# Tuning a minibinder against a Chromatiaceae STAS domain

A glycine sits partway along one helix of this target, a STAS domain-containing protein from Chromatiaceae, leaving a spot with no side chain among leucines, an isoleucine and small polar residues. A 74-residue minibinder was modelled against this surface, and a script introduced mutations one at a time into the working design, meaning the best design so far. All structures and binding effects below were computed, and none should be taken as an experimental result.

Target sequence: MTMQHTQLLQESNSIRAILREDLTASTVPSLQSQLKDALKQDVRDITFDFQQARSIDSTGIGLLLAAKNSLAAQQGHLRLINVPNGMFSLFKSMRLIDSLNVEAQGNTPDVQGNDTESELEQAFEQAQAA

Starting binder: SNRFEKLIKLIKKHLGIDDEEVAKDFVKELRKDPEAVRTFLRAAKGERPDTKGLSPPSQMIVEALIASKEFPLN

Backbone model:
Amino acid sequence: MTMQHTQLLQESNSIRAILREDLTASTVPSLQSQLKDALKQDVRDITFDFQQARSIDSTGIGLLLAAKNSLAAQQGHLRLINVPNGMFSLFKSMRLIDSLNVEAQGNTPDVQGNDTESELEQAFEQAQAA
Amino acid sequence: SNRFEKLIKLIKKHLGIDDEEVAKDFVKELRKDPEAVRTFLRAAKGERPDTKGLSPPSQMIVEALIASKEFPLN
């Protein structure tokens, strides 16, 4: 086996975090450690690239929100790019598109979301309709 | 209610949700179940409560809060 790694590409005060797999409870601790070290270097902007990401759970969302809060304290910005349709729909149903500056993948085929993402999207949509 | 406003502040503070109407929506979801509110408040204090009995949206909200406190970036 190989270790799955998010690749951090830093230029000046910006980081592009290229996600290679899930952003979930199993991968968040390692990513948190990498980001914490990088943020000690006066980083102001982080872009999470989801092109190769497969799924996200509540732990992943928590890390993204923690990153947003940390960057906001330094007047920096968080952005999510290449977000697959399933994850984009989840963020939209939680009304986090603007807060996390979420940009969907272009003409990428619909990614089958995992059961958790689909269930949460439906639950939030029903709550908003009520 | 005083607890409603307190919950809104905690959502905005810990989940980074700047839009007050969005924060109100999260709080309205939690308030559907008094157990969800209690679980959220315990998580906000730094505990790691069990979320399995909560509705999926409330479970996501509480678990995201727990993760944001467990994996700080400062």

In the starting model, the binder's helix 4 lay across the target's S58 to G62, the glycine just mentioned. Its C-terminal loop reached toward the target's Q32 and S70, and its helix 2 faced the target's M94 and R95.

## 1. K13R

Computed binding stayed about level with K13R. The lysine, in the binder's helix 1, had only grazed the target's N69, and arginine found no lasting partner. The binder's I17 also lost its packing against the target's L96. Exchanging one long, positive side chain for another at the rim seemed to matter little, and the lysine stayed.

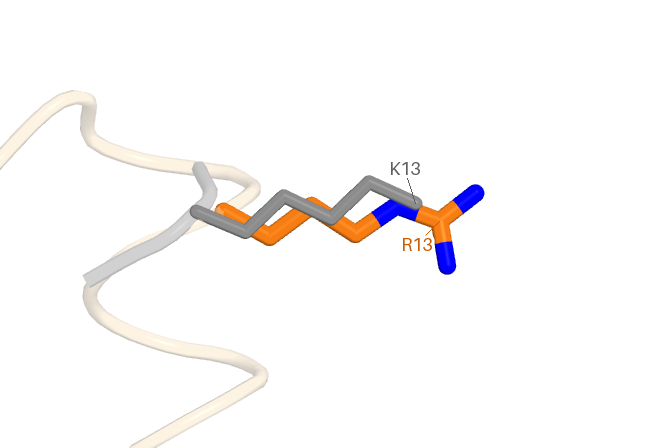
Close-up of K13R, with the old side chain gray and the new one orange; target residues, blue in these close-ups, are too distant to appear here. The close-ups each come from a single predicted structure, whose polar contacts are dashed; the text follows the consensus of the predictions, so the two can differ.

## 2. E63W

E63W came out roughly even in the prediction. The glutamate in helix 4 had hydrogen-bonded to the target's S58, whereas tryptophan leaned on the target's T59, and the pose shifted.

The binder's A64 now packed against the target's G62 and L65, and its K13 gained a backbone hydrogen bond with the target's N69. Meanwhile, the binder's L15 and I17 came away from the target's L65 and L96, and the salt bridge from binder D18 to target K68 broke. Gains and losses apparently cancelled, and the mutation was not kept.

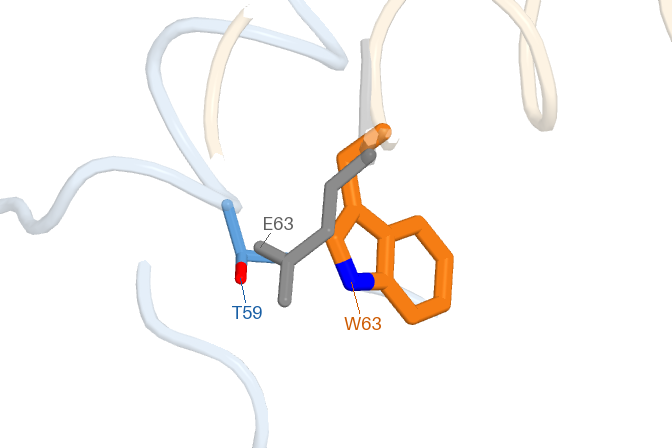
E63W beside the target's T59, with the old binder laid onto the new pose.

## 3. F71N

F71N was expected to hurt binding and was dropped. In the binder's C-terminal loop, the phenylalanine had rested against the target's V28, P29, Q32 and T59. Asparagine still reached V28 and Q32 but lost the others. A small polar amide was probably a poor substitute for a broad ring on this partly hydrophobic patch.

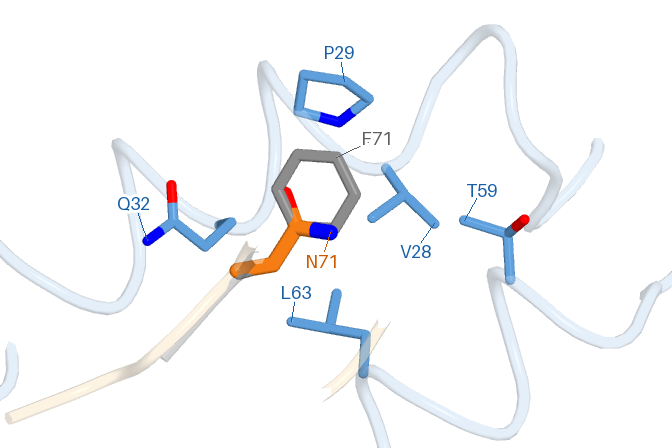
F71N among the target's V28, P29, Q32, T59 and L63.

## 4. K13S

With K13S, the prediction hardly moved, and the working design stayed as it was. Serine brushed the target's N69 just as lysine had. Since arginine had also been neutral, neither length nor positive charge appeared important at this binder position.

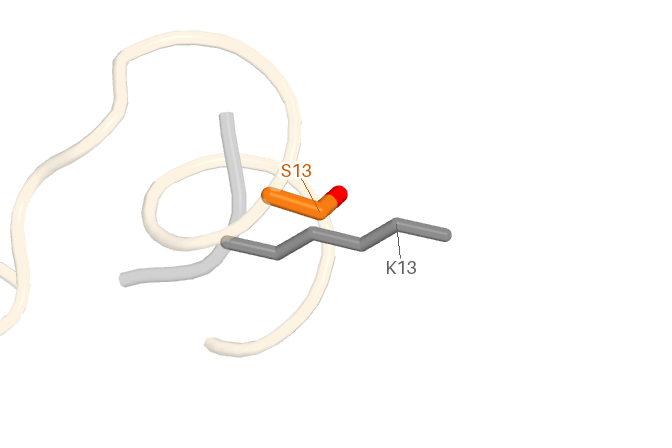
Close-up of K13S, with no target residue near enough to be drawn.

## 5. A64E

Computed binding went down sharply with A64E, which was discarded. The alanine in helix 4 had sat in light contact with the target's S58, I61 and G62. The variant gave no reliable pose, so its contacts could not be read. A likely explanation is that a carboxylate pressed into this tight, largely nonpolar spot would give up water without finding a compensating partner.

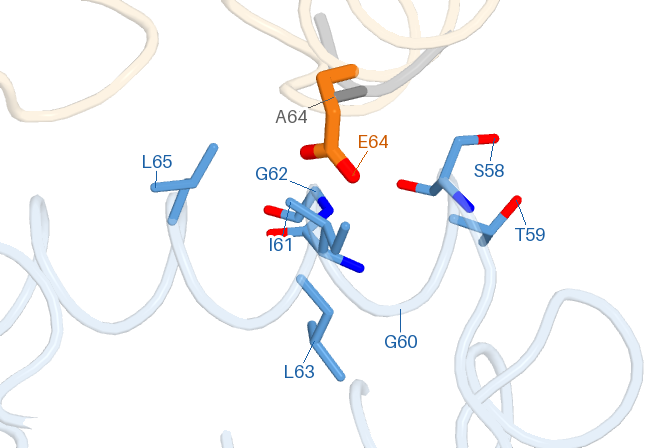
The A64E variant laid onto the earlier design's pose, near target residues including S58, I61, G62 and L65.

## 6. M60N

M60N came out behind in the prediction and was not kept. From helix 4, the methionine had stretched across the target's S58, I61, M94 and L120, while asparagine only skimmed S58. The binder's P57 also lost its packing on the target's A123. The shorter, polar side chain presumably left a hydrophobic recess unfilled.

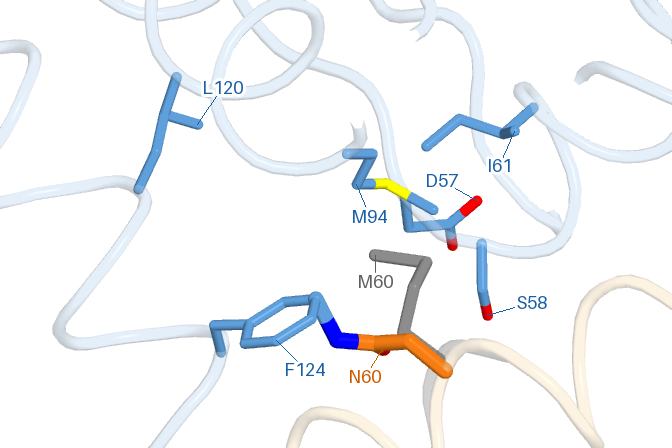
M60N with the target's D57, S58, I61, M94, L120 and F124.

## 7. F71P

F71P was computed to be strongly unfavorable, so the phenylalanine remained. No trustworthy pose emerged to compare with the ring's packing on the target's V28, P29, Q32 and T59. Like asparagine, proline lacks the ring's reach. It also restricts the backbone, and directly before the binder's P72 it may have distorted the loop, which could explain the larger penalty.

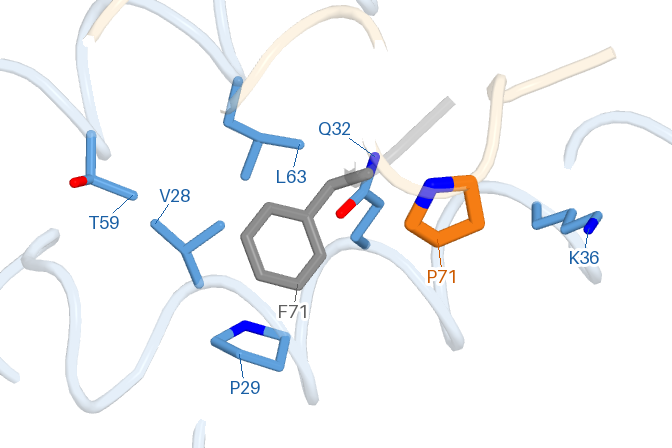
F71P near the target's V28, P29, Q32, K36, T59 and L63.

## 8. G16A

G16A was expected to neither help nor hurt much. The glycine, in the loop after helix 1, had lain at the edge of contact with the target's K68 and N69. Alanine packed against K68 and made a backbone hydrogen bond with the target's S99, while the binder's A64 settled onto the target's I61.

However, the binder's P57 lost the target's A123 and F124, and its M60 lost the target's L120. This looked like an even trade, and the glycine stayed.

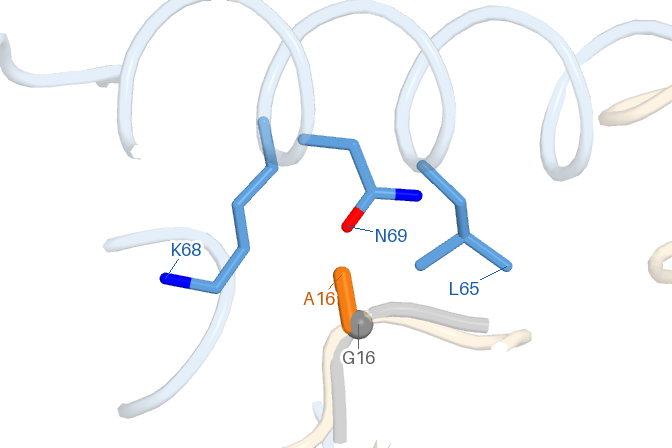
G16A next to the target's L65, K68 and N69.

## 9. M60S

M60S was expected to reduce affinity and was set aside. Serine hydrogen-bonded to the target's S58, but the binder's E63 lost its own bond to that residue, and the methionine's packing on the target's I61, M94 and L120 disappeared. Together with M60N, this suggested that the position needed nonpolar reach, which a local hydrogen bond could not replace.

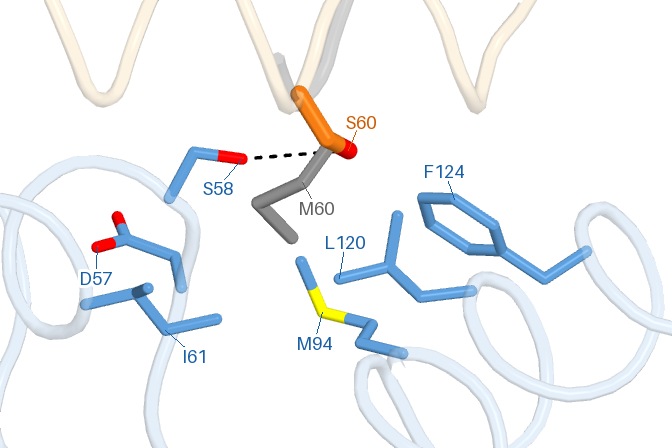
M60S with the target's D57, S58, I61, M94, L120 and F124.

## 10. P57K

Computed binding went up with P57K, and this variant became the working design. The proline, early in helix 4, had packed on the target's A123 and F124, whereas lysine lay against the target's M94. Elsewhere, the binder's L73 picked up the target's K36, and its M60 let go of the target's L120.

Lysine's flexible hydrocarbon stem can cover a methionine while its charged tip stays in water, which may have suited this spot. No salt bridge appeared to account for the gain.

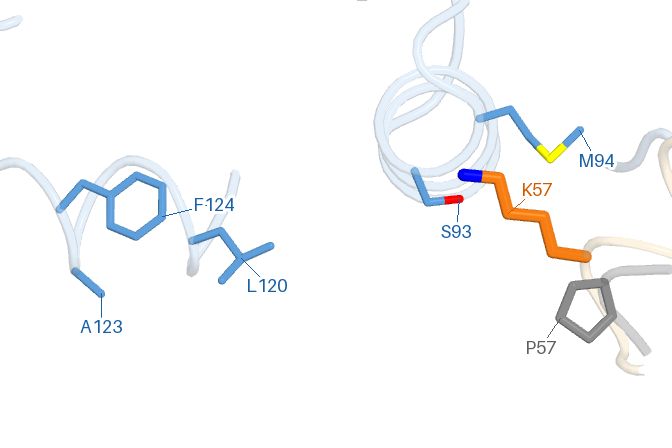
P57K near the target's S93, M94, L120, A123 and F124.

## 11. A64Q

A64Q fell far behind the working design in the prediction and was dropped. Where alanine had lightly touched the target's S58, I61 and G62, glutamine left the model without a dependable pose. Because glutamine is neutral, charge alone was unlikely to explain the earlier A64E result. Both side chains carry a polar end on a long stem, which probably fitted poorly so close to the target helix.

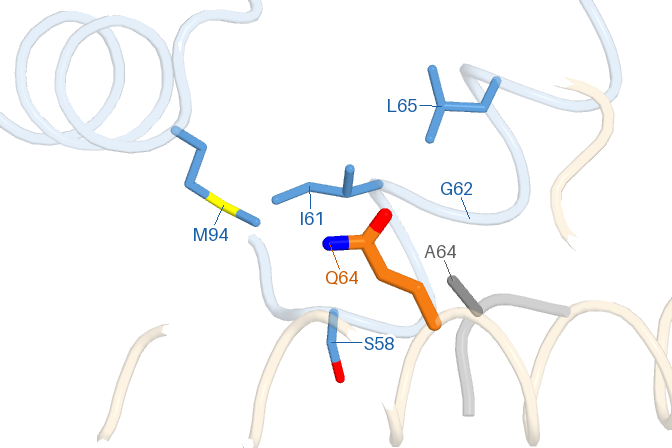
A64Q facing the target's S58, I61, G62, L65 and M94.

## 12. S68V

S68V was expected to enhance affinity, and it joined P57K in the working design. By this stage, the serine in helix 4 made only glancing contact with the target's G62 and A66. Valine packed against G62, and the binder's neighboring A67 now did too. A helical glycine leaves a shallow hollow over the backbone, and a compact nonpolar side chain plausibly filled it better than a hydroxyl.

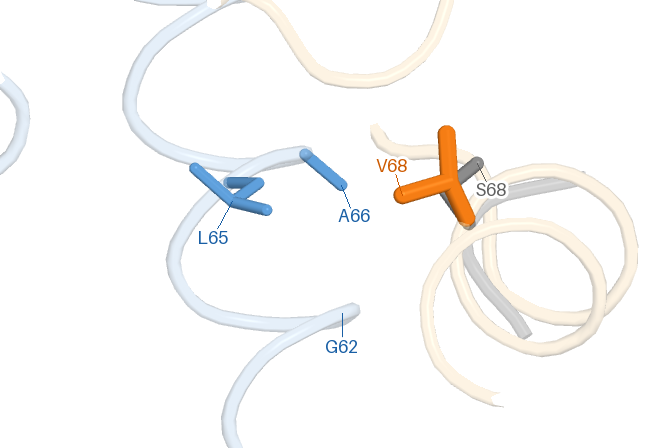
S68V opposite the target's G62, L65 and A66.

## 13. A64I

A64I came out ahead in the prediction and was carried forward with P57K/S68V. Alanine had been just within reach of the target's S58 and G62, while isoleucine packed against the target's S58 and I61. The binder's L15 traded packing on the target's L65 for a backbone hydrogen bond with the target's N69, and the binder's A67 lost its packing on the target's G62.

There was evidently room for more than a methyl group. Although glutamate and glutamine had been tried in earlier backgrounds, the contrast suggested that this spot accepted compact hydrophobic bulk and resisted long polar side chains.

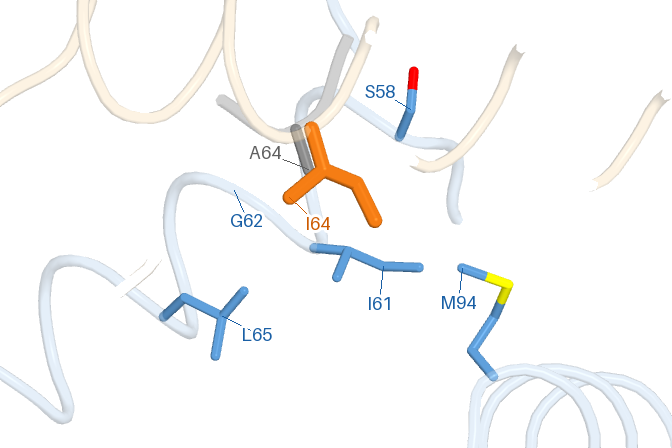
A64I facing the target's S58, I61, G62, L65 and M94.

## 14. F26Y

F26Y was computed to be about neutral and was not adopted. In helix 2, tyrosine preserved the phenylalanine's packing on the target's M94 and added a hydrogen bond to that residue's backbone. The binder's G16 gained a backbone hydrogen bond with the target's K68 and its I17 packed on the target's L96, but its L15 lost the bond with the target's N69. The hydroxyl's new bond may merely have repaid the cost of leaving water.

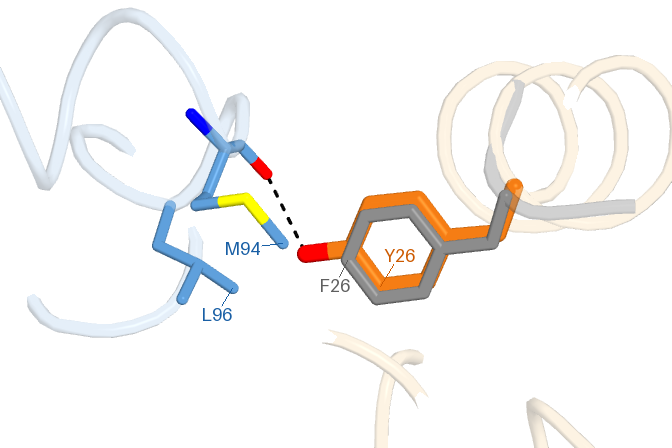
F26Y beside the target's M94 and L96.

## 15. K57W

With K57W, computed binding went down, so the lysine was retained. Tryptophan made no consistent contact with the target, giving up the lysine's packing on the target's M94. The binder's F26 lost M94 as well, although its I64 gained it, and the bond between binder L15 and target N69 disappeared. The rigid indole may have been unable to settle where a slender chain could.

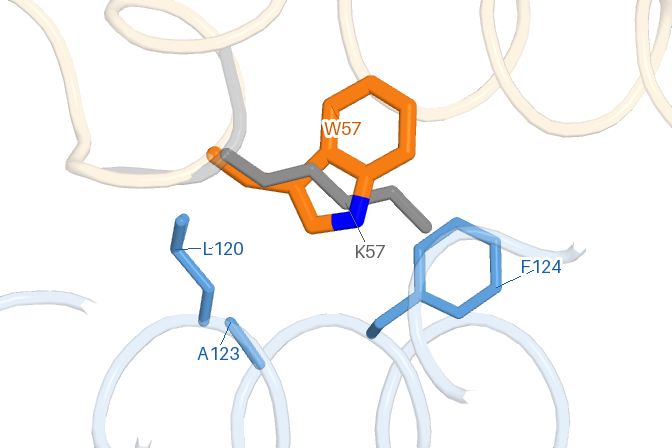
K57W near the target's L120, A123 and F124, with the old binder laid onto the new pose.

## 16. I61F

The binder mutation I61F was computed to be unfavorable and was left out. In helix 4, phenylalanine turned the isoleucine's faint contact with the target's M94 into proper packing, and the binder's G16 gained a backbone hydrogen bond with the target's K68. On the other side, binder L15 lost its bond with target N69, and binder D25 came off target R95. These exchanges did not clearly explain the decline, though the ring may have crowded its neighbors.

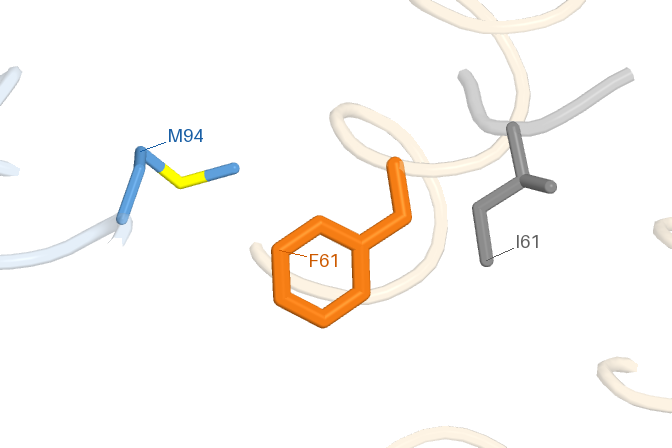
The binder's I61F beside the target's M94.

## 17. E21N

E21N left expected affinity essentially unchanged, and the glutamate stayed. Old and new side chains in helix 2 both only brushed the target's R95, so removing the negative charge broke no salt bridge. A backbone hydrogen bond appeared between binder G16 and target K68 without any evident benefit.

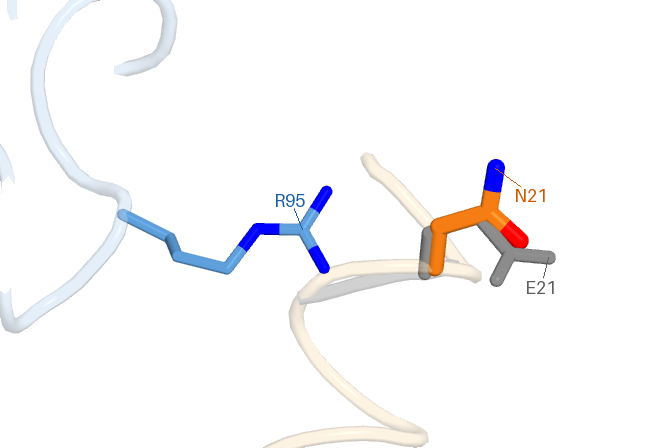
E21N near the target's R95.

## 18. L73M

The prediction put L73M about level with the working design, and it was not taken up. Leucine in the C-terminal loop had nestled among the target's Q32, L35, K36, L39, L63, A66 and A67, with a backbone hydrogen bond to the target's S70. Methionine kept most of this packing, lost K36, and packed on S70 in place of the bond. The bond from binder G16 to target K68 appeared again. The pocket seemed to accept either aliphatic side chain.

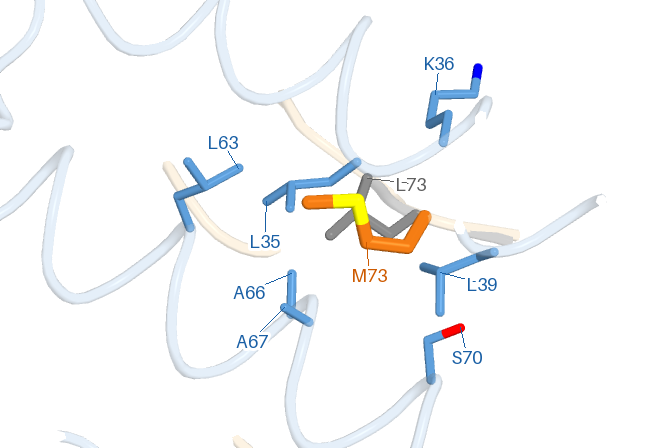
L73M among the target's L35, K36, L39, L63, A66, A67 and S70.

## The resulting design

The best design overall was P57K/A64I/S68V, with every change in helix 4. It came out far ahead of the start in the prediction, and its interface was modelled with confidence.

Final binder: SNRFEKLIKLIKKHLGIDDEEVAKDFVKELRKDPEAVRTFLRAAKGERPDTKGLSPKSQMIVEILIAVKEFPLN

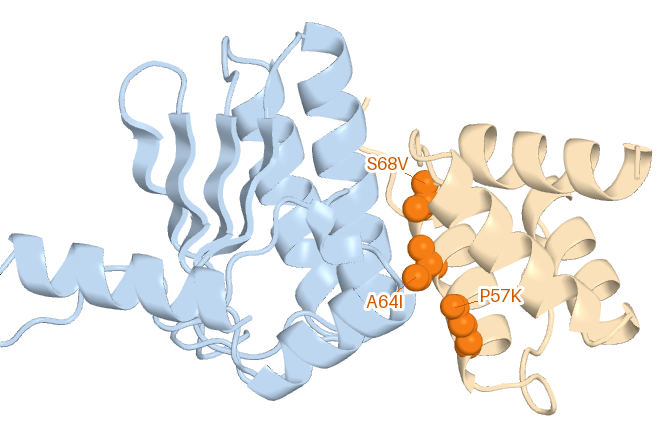
The whole final complex, with the target pale blue, the binder pale orange and the side chains that differ from the start shown as orange spheres.

## What the predictions favor on this target

The predictions favored close nonpolar packing along the target's S58, I61 and G62. That meant isoleucine at binder position 64, valine at 68 over the glycine, and methionine at 60 reaching toward the target's M94. That methionine of the target was also covered by a flexible lysine at binder position 57 and an aromatic ring at 26, where phenylalanine and tyrosine did about equally well.

In the binder's C-terminal loop, the models preferred phenylalanine at 71 against the target's V28, P29, Q32 and T59. Leucine or methionine at 73 suited the pocket lined by the target's L35, L39 and L63. Binder positions 13, 16, 21 and 63 tolerated the mutations tried, and extra hydrogen bonds were no reliable sign of better predicted binding.

On the binder, the predictions argued against short polar residues at 60, asparagine at 71, and bulky rings at 57 or 61. They argued most strongly against proline at 71 and against glutamate or glutamine at 64.